Interviewer: What is the target, and where does the binder sit on it?

Designer: It is AGAP000670-PA, a protein from Anopheles mosquitoes. The site combines helical surfaces, neighbouring strands and a loop containing histidine, proline and tyrosine. All structures and binding outcomes here are computed, not measured.

Interviewer: The target sequence is MLRPLALLPSCILRRTTVSVSTRRNTMATDGSGTAPATTPTATDNEYSVAFVTTPDSAVATKLARQLVERKLVACVNIIPGLTSIYSWEDKINEDPEVLMMLKTRTDRVEEVIRFVRESHPYSVAEVIAMPIAAGNPPYLDWIGKTVPKRDG

The starting design, a 90-residue minibinder, is PPGHEPLPPLEFDSRNERVIVFWDKEGEDGGRKHYKYLRLVFEDPDGNSIFMETDDKDAVLRVMRQILREYPNISEDVRRVLRDAIRVIQ

A model of the two together, with the target as the first chain:
């Protein structure tokens, strides 16, 4: 059965969003008990680093510029000379690639992941993120000044 | 990792609108094209958006044709990408 016209909103205002969140929070307390028995401790820091792998520097530069221009990230370091080694279909592959290191607000990470997934030439893009556990305070403050908090 | 083969896009991207079409053609049987993966990204100036991933070319063609009919505020650049993508994929 083909997807009907319901894919488009009746008022043409629907936004399609695909979000993946790996963020974990440790709640400080509630009245029912606060010690998680099995949950790994995750720090829900205000800022996060993300890594994206691209096939070459041209893709990395284009994505980096778009992310910065949209104020989704404060900074992207582009690191050439990456060799990616992995097993696929019972064969070891070695691909030259480029690594992007992104710094942004944690509450914008879902939007960063979505933008990368949409814009990346790989059908399954490598984009992963983790919170920044500690950093130079004026640098972290600069990230926050540069990247607006998510509204909503 | 799966999906590590770069896909050639047809695209247009500006501050307030974009369209991106990726495809991974699997082959052809009797002139019918088969796709392993198709991606459509669309944003118009009014904030409407569509994101679609599928292996069903008829579904993505239908959506692209519907955008051309029903989204009056898209630029000629976006229209050109959609028309070119339809021509290639069908």
């Amino acid at each position: 059965m083909l997807r009907p016209l319901a894919l488009l909103p009746s008022c043409i205002l629907r936004r399609t969003t695909v979000s993946v969140s790996t963020r974990r929070n440790t709640m400080a307390t509630d009245g029912s008990g606060t010690a998680p028995a099995t949950t790994p401790t995750a720090t829900d820091n205000e800022y996060s680093v993300a890594f994206v792998t691209t096939p070459d520097s041209a893709v990395a530069t284009k994505l980096a510029r778009q992310l910065v221009e949209r104020k989704l990230v404060a900074c992207v370091n582009i690191i050439p000379g990456l060799t990616s080694i992995y097993s696929w279909e019972d064969k070891i592959n070695e691909d030259p690639e480029v690594l992007m290191m992104l710094k942004t607000r944690t509450d914008r990470v879902e939007e960063v992941i979505r933008f990368v997934r949409e814009s990346h030439p790989y059908s399954v893009a490598e984009v992963i993120a983790m919170p920044i556990a500690a950093g130079n305070p004026p640098y972290l403050d600069w990230i926050g000044k540069t990247v607006p908090k998510r509204d909503g | 990792p799966p999906g590590h083969e770069p896909l050639p896009p047809l695209e247009f991207d500006s501050r307030n609108e974009r369209v991106i079409v990726f495809w991974d053609k699997e082959g052809e049987d009797g002139g019918r094209k088969h796709y392993k993966y198709l991606r459509l990204v669309f944003e118009d100036p009014d904030g409407n958006s569509i994101f679609m991933e599928t292996d069903d070319k008829d579904a993505v063609l239908r959506v692209m044709r519907q955008i051309l009919r029903e989204y009056p505020n898209i630029s000629e650049d976006v229209r050109r990408v959609l028309r070119d993508a339809i021509r290639v994929i069908q």

How do they meet?

Designer: The binder's N-terminal loop runs along target Tyr86, Trp88 and the Pro121 to Ser123 stretch. Its strands face the target helix carrying Arg117, Glu118 and Ser119, and reach target Lys62 and Arg70. Every substitution is in the binder, and each round starts from the running best.

Interviewer: What does His4→Lys do?

Designer: It ranks better and becomes the running best. In the N-terminal loop, histidine rests against target Tyr122. Lysine keeps that contact, adds target Tyr86 and forms salt bridges with target Asp95 and Glu97. A long chain with a positive tip probably suits aromatic rings bordered by acids. Binder Gly3 also gains a backbone hydrogen bond with target Val124.

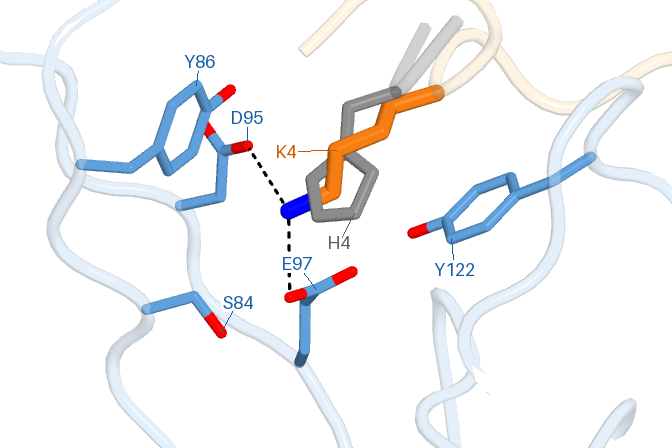
His4→Lys, with the old side chain gray, the new one orange, and target residues including Tyr86, Asp95, Glu97 and Tyr122 blue. Only one of the repeated predictions is pictured each time, with dashes for its possible hydrogen bonds; the text follows the consensus of the predictions, so the two can differ.

Interviewer: And Pro2→Val/Glu5→Asp/Arg39→Lys/Glu70→Asp?

Designer: That ranks far worse, and the model cannot place the binder reliably. In the running best, Pro2 lies against target Trp88, while Arg39, on the third strand, hydrogen-bonds to the backbone of target Glu118, His120 and Tyr122. Lysine may be unable to reproduce arginine's broad array of donors, but the other changes could contribute.

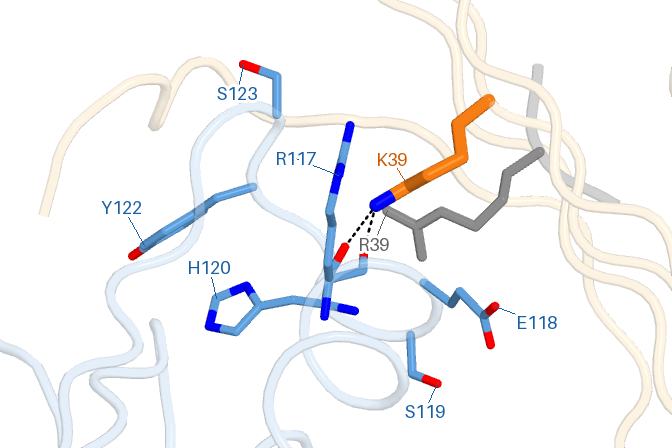
Arg39→Lys near target Glu118, His120 and Tyr122.

Interviewer: What about Phe22→Ala?

Designer: The modelled interaction gets weaker. From the second strand, phenylalanine covers target Ser119, His120 and Pro121, whereas alanine makes no lasting contact. Binder Pro6, Asp13 and Ile20 lose contacts too, suggesting that the ring helps seat the wider interface.

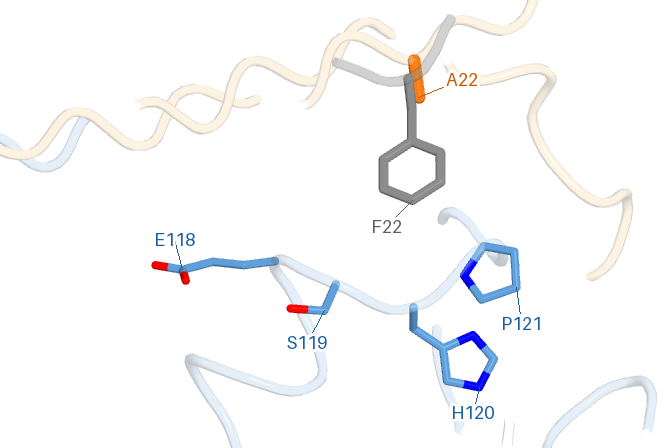
Phe22→Ala beside target Ser119, His120 and Pro121.

Interviewer: How does Pro1→Gly/Glu5→Arg/Pro8→Asn/Ile50→Thr fare?

Designer: It is predicted to strengthen binding, and the whole set is carried forward. Gly1 only grazes target Tyr86, where proline was more firmly seated. Arg5 stays peripheral, and the strand residues Asn8 and Thr50 have no consistent partner. The binder shifts, bringing Lys4 against target Glu97 but losing some backbone hydrogen bonds. These contacts do not clearly explain the gain.

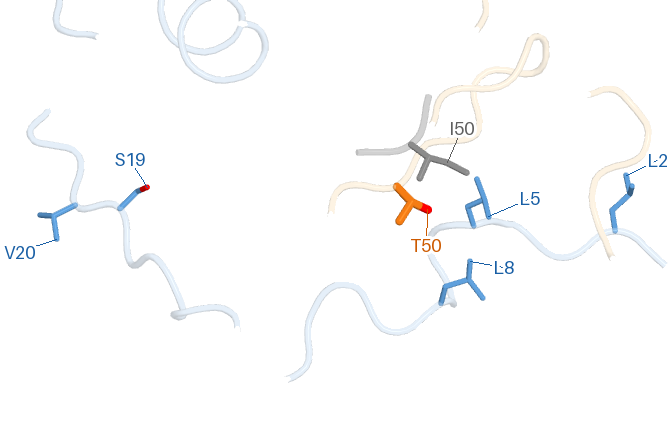
Ile50→Thr with target Leu2, Ser19 and Val20.

Interviewer: What happens with Pro9→Ser/Arg15→Glu/Glu43→Lys?

Designer: It ranks better, so this is the new running best, in a shifted position. Binder residues 9 and 15 hold no contact before or after. On the third strand, Glu43 had a salt bridge with target Arg70 but also sat near the negative target Glu118; lysine engages neither. Relief of that repulsion may help, though no substitution can be credited alone.

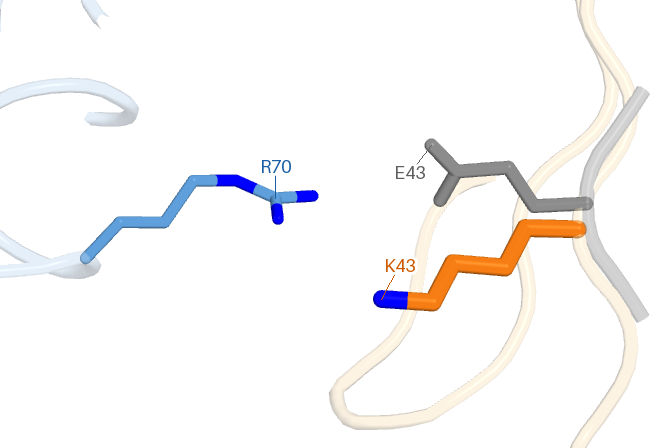
Glu43→Lys near target Arg70.

Interviewer: And Gly1→Ile/Pro6→Asp/Asp13→Tyr?

Designer: Binding is far less likely, by the model, which finds no dependable arrangement. Binder Pro6 normally nestles against target Pro55 and Tyr122, a ring-lined surface probably ill suited to aspartate. On the first strand, Asp13 hydrogen-bonds to target Gln66 and pairs with target Arg70, and tyrosine lacks the charge for that pairing. Either loss could matter.

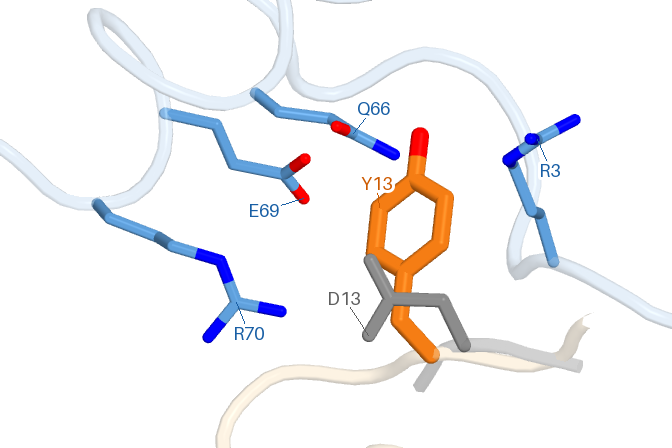
Asp13→Tyr near target Gln66 and Arg70.

Interviewer: What comes of Pro2→Ser/Arg5→Asn/Phe51→Lys/Glu70→Gly?

Designer: The modelled interaction gets much weaker. Binder Phe51, on the fourth strand, lies across target Arg117 and Glu118; lysine makes a salt bridge with Glu118 but leaves Arg117. Ser2 trades proline's contact with target Trp88 for a hydrogen bond to the backbone of target Val124. The binder moves, and Gly3 loses its bond to target Ser123. The new polar contacts apparently fail to compensate, and glycine may also loosen the binder's helix.

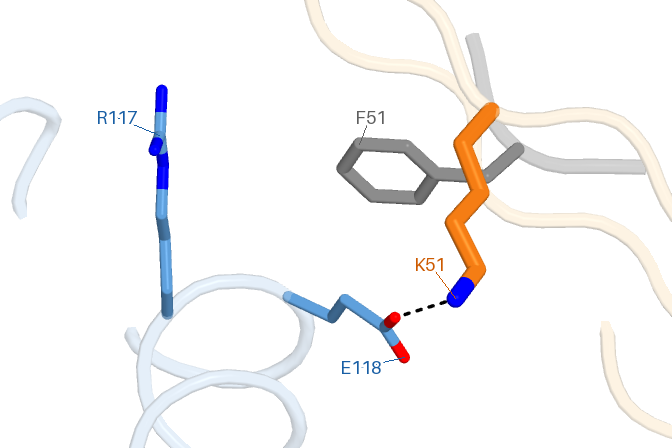
Phe51→Lys beside target Arg117 and Glu118.

Interviewer: How about Gly1→Asn/Phe22→Trp/Arg39→Ile/Asp55→Phe?

Designer: It ranks far worse, with the complex left uncertain. Isoleucine cannot supply binder Arg39's side-chain hydrogen bonds, and tryptophan may crowd the space Phe22 fills. Binder positions 1 and 55 had little or no contact, making them less obvious suspects, but the effects cannot be separated.

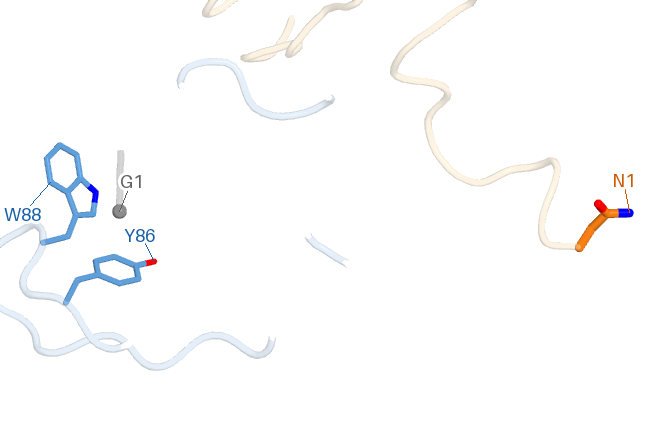
Gly1→Asn near target Tyr86 and Trp88, with the variant laid onto the earlier design's pose.

Interviewer: And Gly3→Leu/Pro6→Gly/Leu7→Phe/Val41→Ala?

Designer: This is predicted to weaken binding greatly, and no convincing placement emerges. In the running best, binder Gly3 makes backbone hydrogen bonds with target Ser123 and Val124, and Leu7 with target Pro121. Extra bulk at those positions, plus flexibility from losing Pro6, could disturb the loop's close fit. Alanine also shortens Val41, a strand residue touching target Glu118.

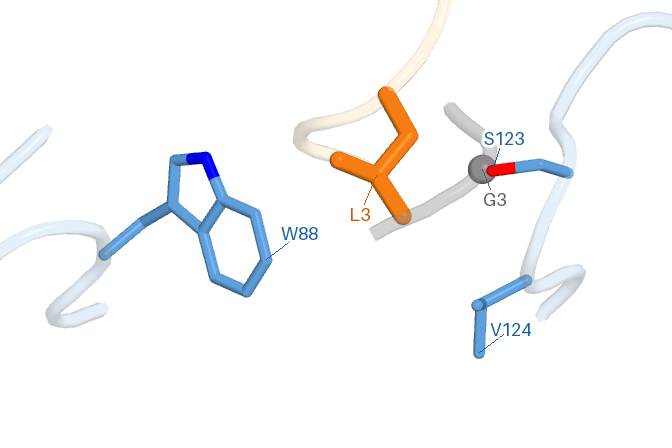
Gly3→Leu near target Trp88, Ser123 and Val124.

Interviewer: What does Gly1→Pro/Glu15→Pro/Thr50→Val give?

Designer: It ranks about the same and is not kept. Pro1 regains contact with target Tyr86, Pro15 has no partner, and Val50 brushes target Ser19. As the binder shifts, its fourth strand gains backbone hydrogen bonds with target Ser19 and Ser21. Those extra contacts bring no net predicted benefit.

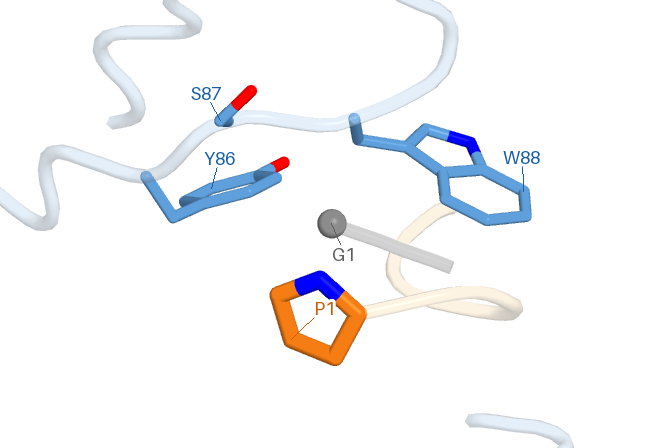
Gly1→Pro near target Tyr86 and Trp88, with the old binder laid onto the new pose.

Interviewer: What about Gly1→Ile/Ser14→Tyr/Arg39→Tyr/Asn48→Ile?

Designer: By the model, it is much less likely to bind, and its position is unresolved. Binder residues 1, 14 and 48 were marginal to the interface at most. Arg39 is the likeliest cause, since a rigid tyrosine could hardly reproduce its bonds to the backbone of target Arg117, Glu118, His120 and Tyr122.

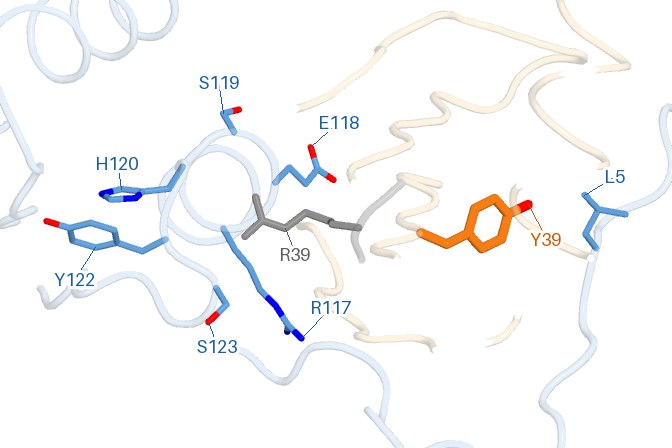
Arg39→Tyr near target Arg117, Glu118, His120 and Tyr122, with the variant laid onto the earlier design's pose.

Interviewer: And Phe22→Ser?

Designer: That ranks far worse. Like alanine, serine loses the ring's hold on target Ser119, His120 and Pro121. The binder shifts, Pro6 leaves target Pro55, and Arg39 loses its bond to target Glu118. Both small replacements suggest that this patch needs a sizeable nonpolar cover.

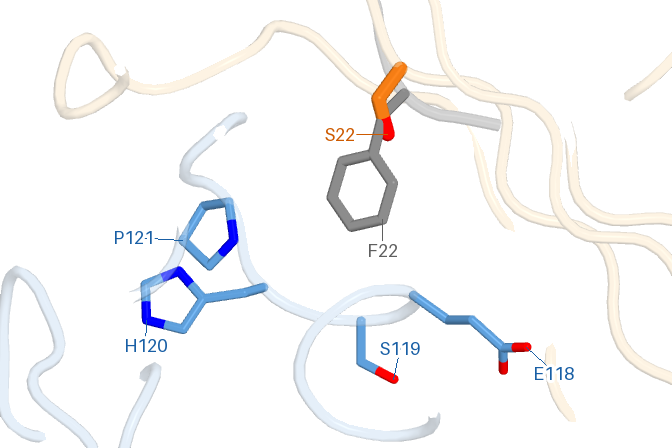
Phe22→Ser beside target Ser119, His120 and Pro121.

Interviewer: What does Gln66→His do in the binder?

Designer: The modelled interaction is essentially unchanged, so the running best stays. The binder shifts, but neither side chain at this helix position keeps a target contact, which may explain the tolerance.

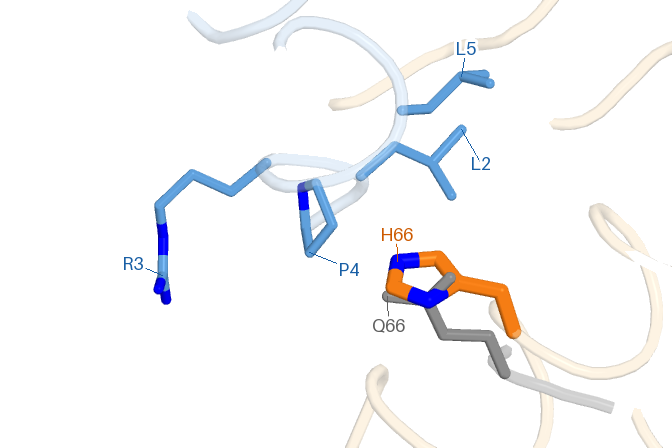
Binder Gln66→His with target Leu2, Arg3, Pro4 and Leu5.

Interviewer: How does Ile20→Asn fare?

Designer: It is predicted to weaken binding. On the second strand, isoleucine only skims target Glu118 and Ser119; asparagine just reaches Glu118, and the binder moves. So small a contact change explains little. Isoleucine favors strands and may support the sheet near binder Phe22.

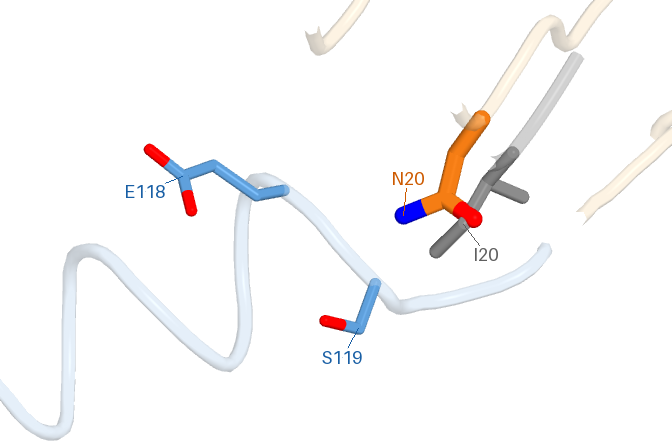
Ile20→Asn near target Glu118 and Ser119.

Interviewer: And Arg18→Val?

Designer: The design ranks worse. Arginine extends from the second strand to lie against target Phe115, form a salt bridge with target Glu118 and hydrogen-bond to target Ser119. Short, uncharged valine does none of this, and the binder shifts. Those interactions seem to outweigh arginine's proximity to the positive target Arg70.

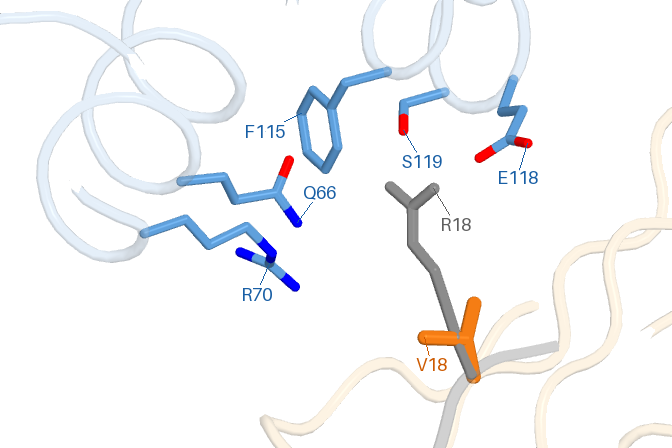
Arg18→Val near target Arg70, Phe115, Glu118 and Ser119.

Interviewer: What happens with Glu11→Asp?

Designer: Predicted binding stays about level, and glutamate is retained. Either acid on the first strand forms the salt bridge with target Lys62, whose flexible side chain can presumably accommodate the shorter partner.

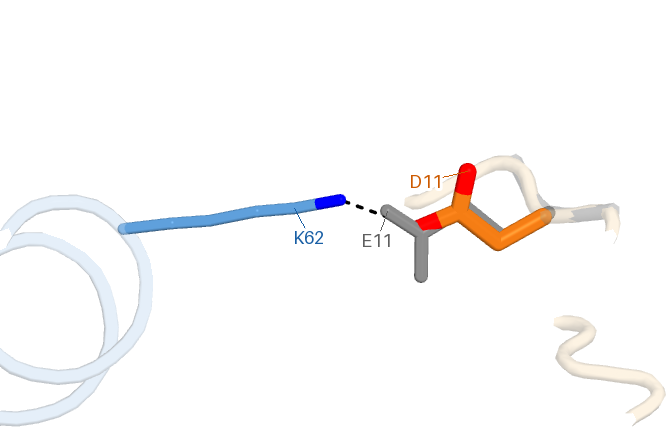
Glu11→Asp beside target Lys62.

Interviewer: And Arg5→Trp/Arg18→Leu/Gln66→Leu/Glu70→Ala?

Designer: The modelled interaction becomes far weaker, without a trustworthy binding geometry. Leucine cannot make binder Arg18's polar contacts with target Glu118 and Ser119, consistent with the valine result. The other positions had little or no target contact, though making them nonpolar may add to the loss.

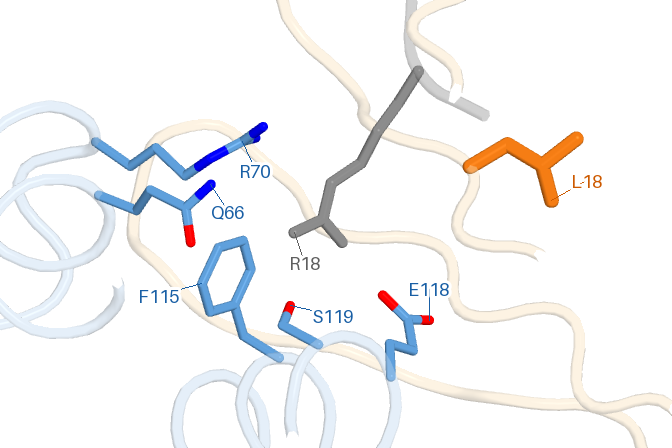
Arg18→Leu near target Phe115, Glu118 and Ser119, with the variant laid onto the earlier design's pose.

Interviewer: What about Asp13→Gly/Arg18→Gln/Arg39→Leu?

Designer: It ranks far worse, and the model settles on no clear complex. These strand substitutions remove the acid facing target Arg70, the positive charge facing target Glu118 and the donors facing the target's backbone. Their combined loss probably undoes much of the polar interface.

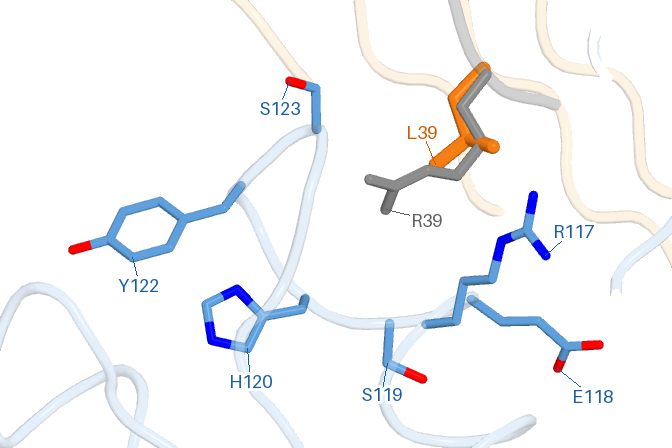
Arg39→Leu near target Arg117, Glu118, His120 and Tyr122, with the variant laid onto the earlier design's pose.

Interviewer: Which design is best overall?

Designer: The one from round five, which ranks far better than the start and has a confidently predicted interface. It carries Pro1→Gly/His4→Lys/Glu5→Arg/Pro8→Asn/Pro9→Ser/Arg15→Glu/Glu43→Lys/Ile50→Thr.

Its sequence is GPGKRPLNSLEFDSENERVIVFWDKEGEDGGRKHYKYLRLVFKDPDGNSTFMETDDKDAVLRVMRQILREYPNISEDVRRVLRDAIRVIQ

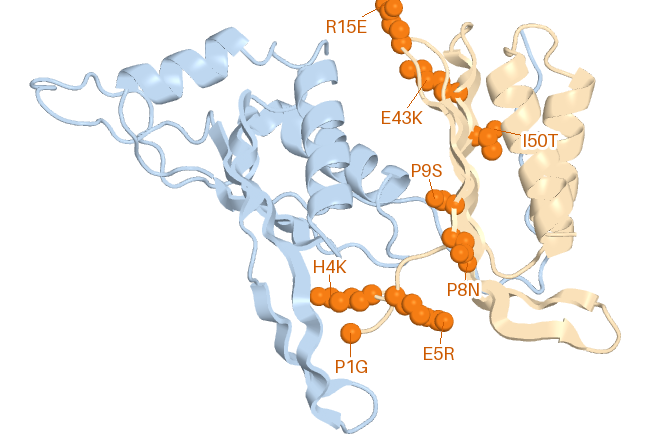
The final complex, with the target pale blue, the binder pale orange and the side chains that differ from the start shown as orange spheres.

Interviewer: So what does this target want from a binder?

Designer: The clearest evidence comes from single substitutions. The predictions favor lysine at binder position 4, lying against target Tyr86 and Tyr122 and, in the final design, pairing with target Glu97 and Glu126. They favor phenylalanine at 22 over target Ser119 to Pro121, arginine at 18 reaching target Glu118, and isoleucine rather than asparagine at 20. Either acid serves at 11, opposite target Lys62.

With less certainty, since these changed only in groups, they favor keeping binder Arg39 against the target's backbone, Asp13 by target Arg70, and Phe51 and Val41 over target Glu118. The same goes for the closely fitted loop of binder Pro2, Gly3, Pro6 and Leu7.

The changes to avoid, by these predictions, are shrinking binder Phe22, stripping the charge from Arg18 and probably replacing Arg39, even with lysine. An added salt bridge or hydrogen bond offers no assurance of stronger predicted binding, especially when existing ring contacts are given up for it.